Substitutions in an antibody Fv directed against a DUF6922 domain-containing protein

The target was a DUF6922 domain-containing protein from Bacteroidota: MDLTLRPNLFWDVDVQTIDLQKHKTSVIERIVTRGRWTEFLEILQFYGKPTVKEVMLNARWLDKRTLAFCSAIFNTPSSEFRCYKLAQLNPEHWDY

The starting Fv, numbered sequentially along its heavy (H:) and light (L:) chains, was: VH: EVTLKESGPALVKPTQTLTLTCTFSGFSLDNTSLAIGWIRQPPGKALEWLANINYEDWEDYNPSLKNRLTISKDTSKNQVVLTMTNMDPVDTATYYCARLHEGSVDVWGQGTMVTVSS VL: DIQMTQSPSSLSASVGDRVTITCLASEDLDGQLAWYQQKPGKAPKLLIYAASNLQSGVPSRFSGSGSGTDYTLTISSLQPEDFATYYCQQNQKGRLTFGGGTKVEIK

In silico complex, binder last:
Amino acid sequence: MDLTLRPNLFWDVDVQTIDLQKHKTSVIERIVTRGRWTEFLEILQFYGKPTVKEVMLNARWLDKRTLAFCSAIFNTPSSEFRCYKLAQLNPEHWDY
Amino acid sequence: EVTLKESGPALVKPTQTLTLTCTFSGFSLDNTSLAIGWIRQPPGKALEWLANINYEDWEDYNPSLKNRLTISKDTSKNQVVLTMTNMDPVDTATYYCARLHEGSVDVWGQGTMVTVSS
Amino acid sequence: DIQMTQSPSSLSASVGDRVTITCLASEDLDGQLAWYQQKPGKAPKLLIYAASNLQSGVPSRFSGSGSGTDYTLTISSLQPEDFATYYCQQNQKGRLTFGGGTKVEIK
Repeated sequence: MDLTLRPNLFWDVDVQTIDLQKHKTSVIERIVTRGRWTEFLEILQFYGKPTVKEVMLNARWLDKRTLAFCSAIFNTPSSEFRCYKLAQLNPEHWDY
Repeated sequence: EVTLKESGPALVKPTQTLTLTCTFSGFSLDNTSLAIGWIRQPPGKALEWLANINYEDWEDYNPSLKNRLTISKDTSKNQVVLTMTNMDPVDTATYYCARLHEGSVDVWGQGTMVTVSS
Repeated sequence: DIQMTQSPSSLSASVGDRVTITCLASEDLDGQLAWYQQKPGKAPKLLIYAASNLQSGVPSRFSGSGSGTDYTLTISSLQPEDFATYYCQQNQKGRLTFGGGTKVEIK
């Protein structure tokens, strides 16, 4: 099974160089943060929901909208997310 | 405030290796929407992208220059380093550190002029 | 790679004129195009991102339009501070390329 990667989601790399297993963390984070709903469903099917959840729990930075989405979809309090914990230690975390 | 500052030599002899450092502050490169890159501009000429590096140390290079370029980062120092080998007088340019936000450069460094001559 | 053709290469205009600059891409950009202003001796400044979105702090006389391969920057009423060189830039396919620039000069 292949996963189609839109080049404009991966604007900072050549998509032809992406290895879906080696780079799964980056692929998951980018699609959850910037992808369409249909692309999110594709990575759930391709990687499995537990893997996607684990990646998002350990992400160092998520915008507030993405954090809220992940909290809801994985039924997990925002305070359990690494990005939330890091934001509490650095007040400028969300200043963008 | 967001800042980018380039540092490195102003004069390089032909065949030497150029090393440029960009020191950044006011944002986190953990942000998946951001990358740091290098863009150069020869005097009186157009802008040319060289390389960028993102939060996962993914590197991408201008294909015409790929064999001469290396980009790396040290997040403990808030620095991104560009190395360009085998410098030639045609490489004389202003070199800019650039912050990319989803493919557009929203913050530019002031630039550093690098002259390549004997 | 994607070639960017920017026209005109230079133009002369008076304060108050409507100025239009065109950027043509060799491939469909899907709206992934930015415009920059550069004054002599200075770093470029982002004006427009994603074809039509005005960057914060940029005057509303600047606008971007277009789709596919054809994109346009418009300055509705040229001001003295707008004399500069303008560049388009694409990032489709994960690589950045710039147009050749358009120098806007006072008539």

All structures and effects on binding were computed rather than measured.

The first candidate was modified through H:p.Gly103His and L:p.Lys93Asn, and its predicted affinity rose. Both original residues had only grazed the target, whose residues are written here without a prefix. In CDR-H3, H:His103 lay against Asn8 and Trp11 and hydrogen-bonded to the Asn8 backbone. In CDR-L3, L:Asn93 paired its backbone with those of Pro7 and Phe10 and hydrogen-bonded to Asp14 and the Val15 backbone. Either substitution could have supplied the gain, and both entered the running best.

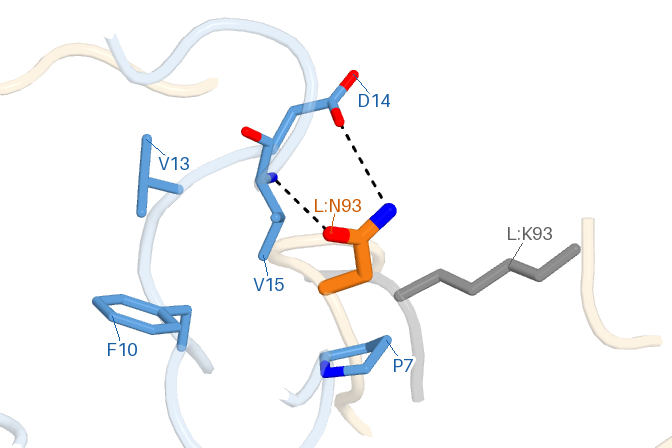
L:p.Lys93Asn is shown near Pro7, Phe10, Asp14 and Val15, with the old side chain in gray, the new in orange and target residues in blue. In every panel, a dashed line is a polar contact in that particular model; only those that persist from model to model count as bonds in the text.

In silico, H:p.Ser33Arg with the reversion L:p.Asn93Lys lowered affinity. In CDR-H1, H:Ser33 had hydrogen-bonded to Arg34; arginine reached Trp61 and formed a salt bridge with Asp63, but set a positive charge beside Arg34. The restored lysine gave up the hydrogen bonds of L:Asn93. Repulsion, lost bonds or both may have been responsible, and neither substitution was kept.

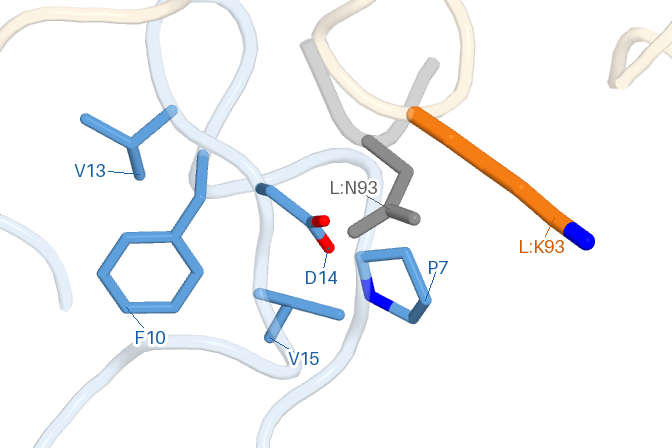
L:p.Asn93Lys is shown with target residues Pro7, Phe10, Val13, Asp14 and Val15.

The pairing of H:p.Ser33Thr and H:p.Asp60Gln was a predicted gain for binding. Threonine lost the bond to Arg34 and only brushed Trp11, while H:Gln60, in CDR-H2, rested against Val13 instead of Asp12. Nearby, L:Gly94 gained a backbone hydrogen bond with Trp11. Removing a negative charge beside Asp12 may have helped, although neither substitution was tested alone. This candidate became the running best.

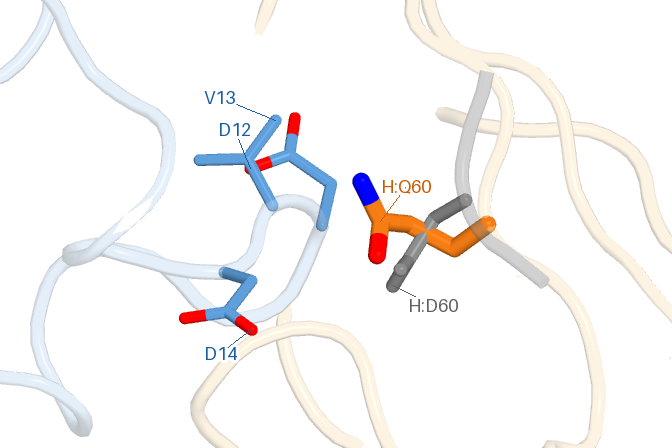
H:p.Asp60Gln is shown with target residues Asp12, Val13 and Asp14.

Within the binder, the changes H:p.Tyr55His and H:p.Glu102Lys greatly decreased predicted affinity. H:Tyr55 in CDR-H2 had hydrogen-bonded to Glu29, which the shorter histidine scarcely reached. In CDR-H3, lysine stayed against Trp11 but replaced the salt bridge between H:Glu102 and Arg34 with neighbouring positive charges. Both losses plausibly contributed, and the candidate was discarded.

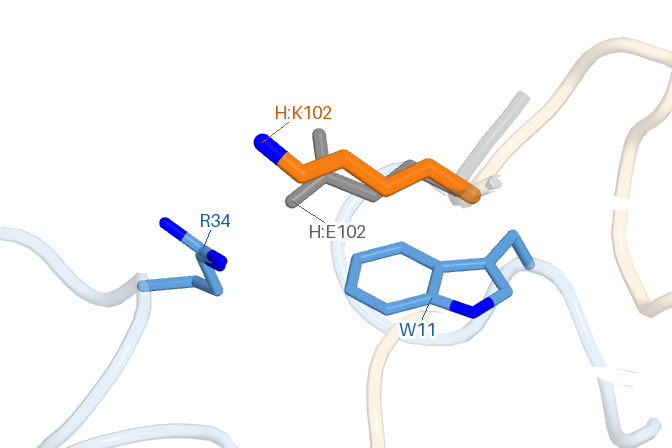
H:p.Glu102Lys is shown beside target residues Trp11 and Arg34.

The H:p.Trp58Phe substitution boosted modelled affinity. This CDR-H2 tryptophan had contacted Val13, Ile18 and His23, and phenylalanine retained Val13 and His23 without adding a partner. The contacts therefore did not explain the gain, though the smaller ring may have been easier to accommodate. H:Phe58 joined the running best.

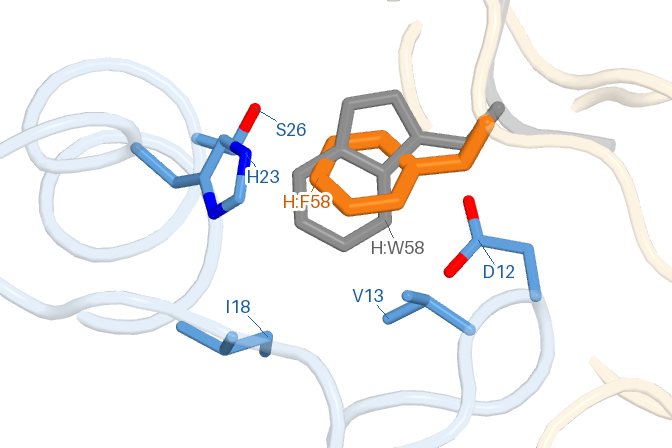
H:p.Trp58Phe is shown among target residues Val13, Ile18, His23 and Ser26.

When the binder was modified through H:p.Gln60Val, its predicted affinity fell. In the running best, glutamine had sat loosely beside Asp12, Val13 and Asp14. Valine made closer contact with Val13, while H:Thr33 lost its contact with Trp11. A branched, nonpolar side chain may have suited this aspartate-flanked site less well than a flexible amide. Glutamine was retained.

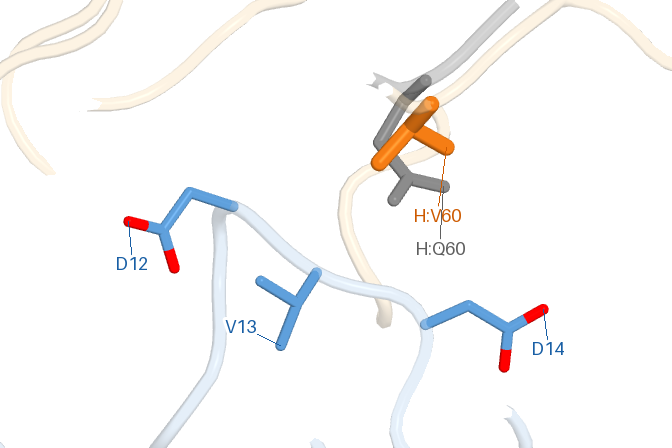
H:p.Gln60Val is shown with target residues Asp12, Val13 and Asp14.

In silico, H:p.Phe58Tyr weakened binding. Tyrosine kept the contact with Val13 and gained a hydrogen bond to Thr17, but no longer met His23. The new bond apparently did not repay that loss, or perhaps the cost of taking a hydroxyl out of water. The running best kept phenylalanine.

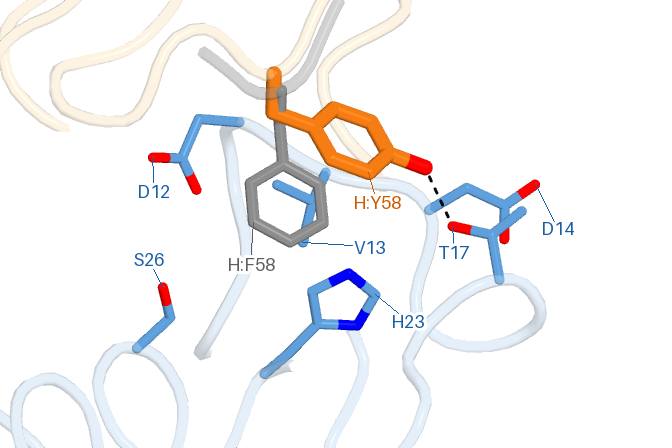
H:p.Phe58Tyr is shown among target residues Val13, Thr17 and His23.

Together, L:p.Asn91Pro and L:p.Asn93Gly were a large predicted loss for binding. L:Asn91 had hydrogen-bonded to the Trp11 backbone, and L:Asn93 by now mainly rested against Asp14; their replacements made only glancing contact. Because proline restricts a backbone and glycine loosens it, the shape of CDR-L3 may also have suffered. Both asparagines stayed.

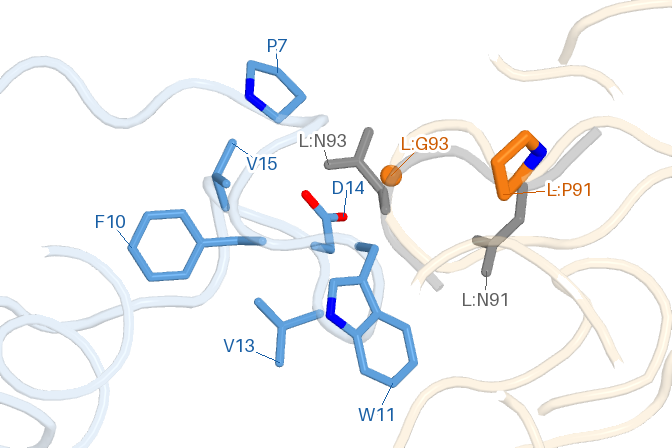
L:p.Asn91Pro and L:p.Asn93Gly are shown with target residues Trp11, Val13 and Asp14.

Within the heavy chain, H:p.Asp30Ile and H:p.Asn52Asp sharply decreased computed affinity. H:Asp30 in CDR-H1 had formed a salt bridge with Arg60, and H:Asn52 in CDR-H2 had lain at the edge of Asp12. The candidate could not be placed reliably on the target, so its contacts were unknown. Loss of the salt bridge and repulsion from Asp12 were both possible causes, and the pair was dropped.

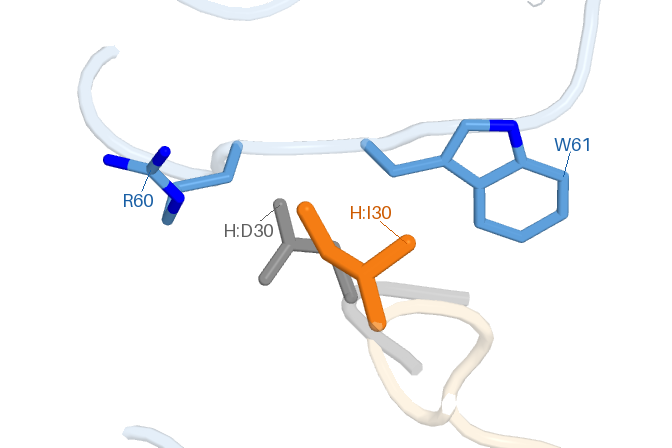
H:p.Asp30Ile is shown with target residues Arg60 and Trp61.

The H:p.Thr33Asp substitution compromised predicted affinity. Aspartate preserved the threonine's contact with Trp11 and added a salt bridge to Arg34, so the contacts did not account for the result. Partly burying a carboxylate may have cost more than the ion pair returned. Threonine remained in the running best.

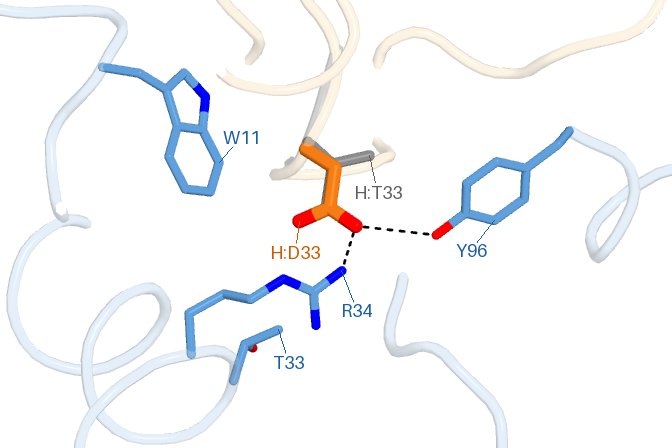
H:p.Thr33Asp is shown among target residues Trp11, Thr33, Arg34 and Tyr96.

With the binder modified through H:p.His103Gln, its expected affinity fell. Glutamine still bonded to the Asn8 backbone and touched Trp11, but did not lie against Asn8 as the histidine had. Although some contacts formed elsewhere, the hydrogen bonds from L:Asp30 to Asn8 and from L:Asn91 to Trp11 disappeared. This suggested that the ring's shape mattered beyond its hydrogen bond, and histidine was kept.

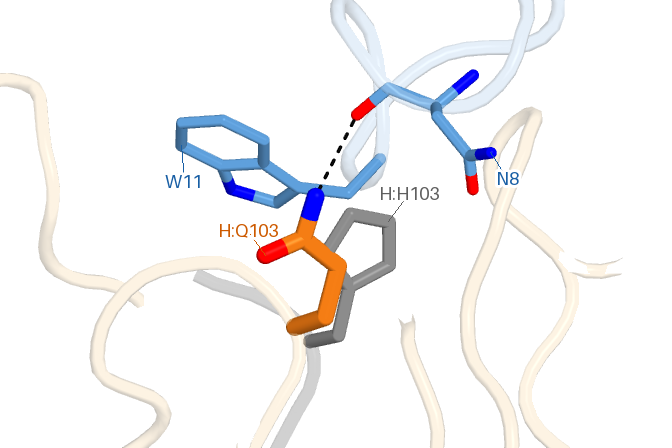
H:p.His103Gln is shown beside target residues Asn8 and Trp11.

In silico, H:p.Gln60Asn with H:p.His103Phe lowered affinity substantially. Asparagine replaced the glutamine's loose contacts with a hydrogen bond to the Asp12 backbone. Phenylalanine remained against Trp11 but, with no polar ring atoms, lost the hold on Asn8. That loss was a plausible cause, although the effects were not separated. Neither substitution was carried forward.

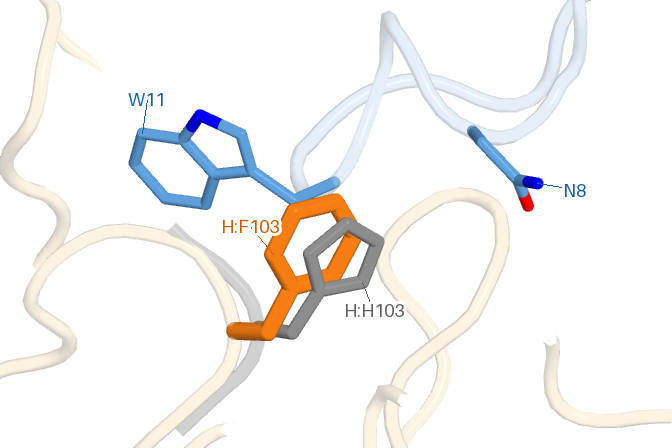
H:p.His103Phe is shown beside target residues Asn8 and Trp11.

The combination of H:p.Phe58Thr and H:p.His101Ser was a modelled loss for binding. The small threonine reached Val13 but not His23. In CDR-H3, serine exchanged a faint contact with Tyr96 for an equally faint one with Trp11, and nearby H:His103 let go of Asn8. The harm could have arisen in either loop, and the running best was unchanged.

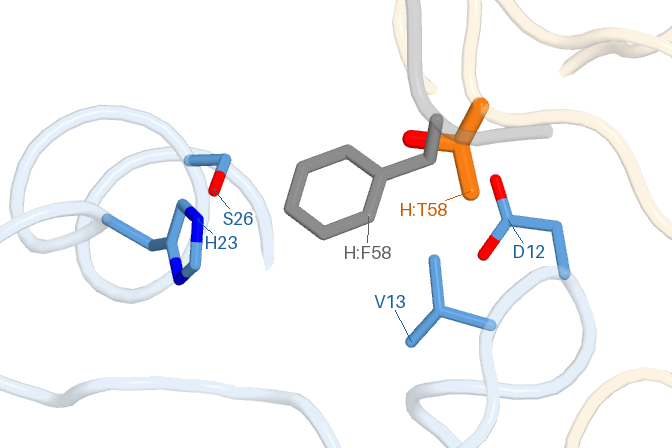
H:p.Phe58Thr is shown among target residues Asp12, Val13, His23 and Ser26.

Within CDR-H2, the H:p.Glu56Asp change left predicted affinity about the same. The shorter aspartate kept the hydrogen bond to Ser26 and no longer lay close to the like charge of Glu29. Merely drawing the negative charge back seemed to offer little, and the substitution was not adopted.

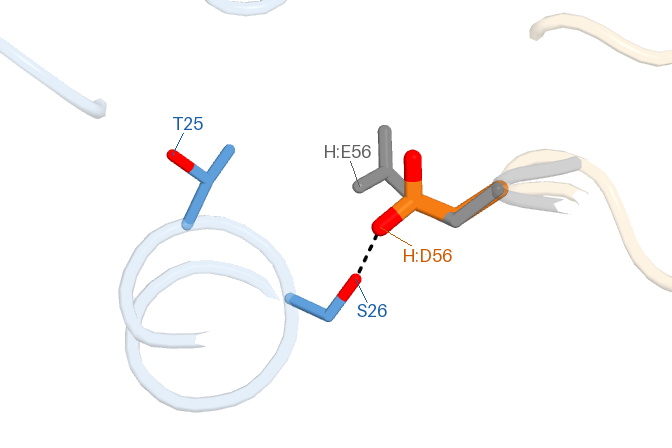
H:p.Glu56Asp is shown beside target residues Thr25 and Ser26.

The substitutions H:p.Thr32Leu and H:p.Glu56Arg boosted predicted affinity. In CDR-H1, leucine kept the threonine's backbone hydrogen bond to Arg30, and its larger nonpolar side chain settled among Glu29, Arg30, Thr33 and Trp61 of the target. H:Arg56 gave up the bond to Ser26 but turned a like-charge pairing with Glu29 into a salt bridge. Fuller packing and matched charge were both credible explanations, and both substitutions entered the running best.

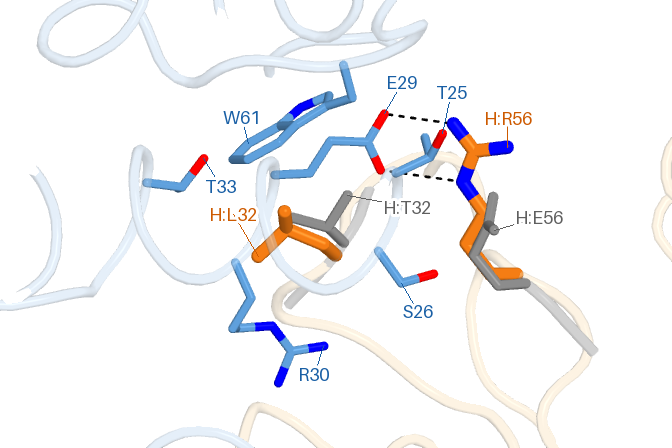
H:p.Thr32Leu and H:p.Glu56Arg are shown with target residues Ser26, Glu29, Arg30, Thr33 and Trp61.

When the binder was modified through H:p.Asn54Glu and H:p.Leu100Ile, its computed affinity fell steeply. H:Asn54 in CDR-H2 had hydrogen-bonded to Asp12, and H:Leu100 in CDR-H3 had leaned on Trp11. No trustworthy arrangement of the new complex emerged, so repulsion between glutamate and Asp12, or a poorer fit of the differently branched isoleucine, could only be conjectured. The candidate was set aside.

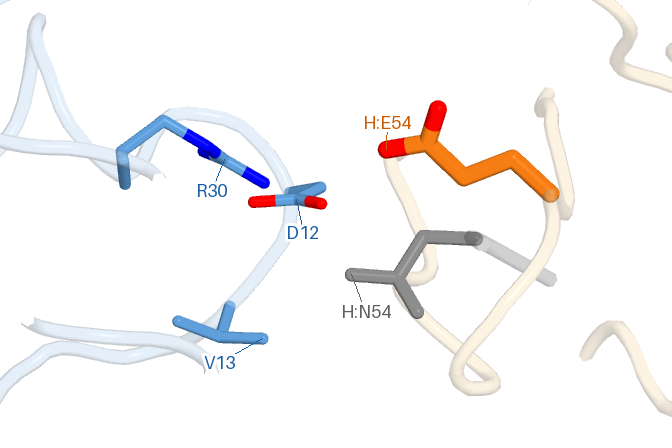
H:p.Asn54Glu is shown with target residues Asp12, Val13 and Arg30.

The best design overall carried H:p.Thr32Leu, H:p.Ser33Thr, H:p.Glu56Arg, H:p.Trp58Phe, H:p.Asp60Gln, H:p.Gly103His and L:p.Lys93Asn. It was predicted to bind far better than the starting Fv, and its interface was modelled with confidence. Its sequence was: VH: EVTLKESGPALVKPTQTLTLTCTFSGFSLDNLTLAIGWIRQPPGKALEWLANINYRDFEQYNPSLKNRLTISKDTSKNQVVLTMTNMDPVDTATYYCARLHEHSVDVWGQGTMVTVSS VL: DIQMTQSPSSLSASVGDRVTITCLASEDLDGQLAWYQQKPGKAPKLLIYAASNLQSGVPSRFSGSGSGTDYTLTISSLQPEDFATYYCQQNQNGRLTFGGGTKVEIK

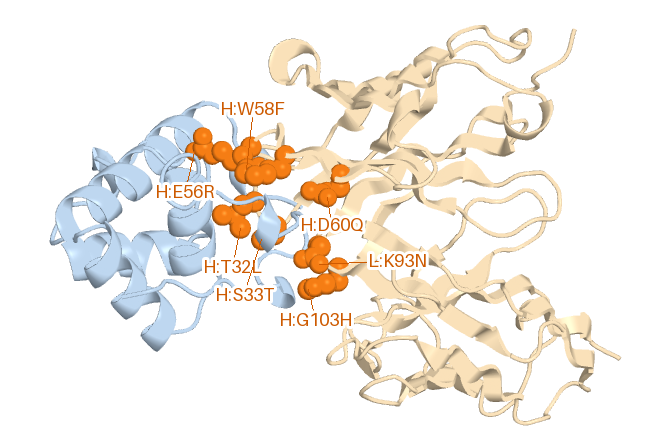
The whole final complex is shown with the target in pale blue, the binder in pale orange and the side chains that differ from the start as orange spheres.

The predictions favoured a binder that held the target segment from Asn8 to Asp14 through both packing and hydrogen bonds. Trp11 was surrounded by H:Ala35, H:Leu100, H:Glu102 and H:His103, whose polar ring also engaged Asn8, while L:Gly94 bonded to its backbone. Neutral amides at H:Asn54, H:Gln60 and L:Asn93 suited the stretch around Asp12 and Asp14, and the plain aromatic ring of H:Phe58 was preferred beside Val13 and His23. Elsewhere, the favoured design matched charges, pairing H:Asp30 with Arg60, H:Glu102 with Arg34 and H:Arg56 with Glu29, supported by the hydrogen bond of H:Tyr55 and the nonpolar bulk of H:Leu32.

Single substitutions argued against tryptophan or tyrosine at H:58, valine at H:60, aspartate at H:33 and glutamine at H:103. Paired substitutions, whose individual effects remained uncertain, argued against positive charge near Arg34, negative charge near Asp12, and proline and glycine in place of the CDR-L3 asparagines. An added hydrogen bond or salt bridge was not enough in itself, and the predictions tended to favour side chains that suited their site in shape as well as polarity.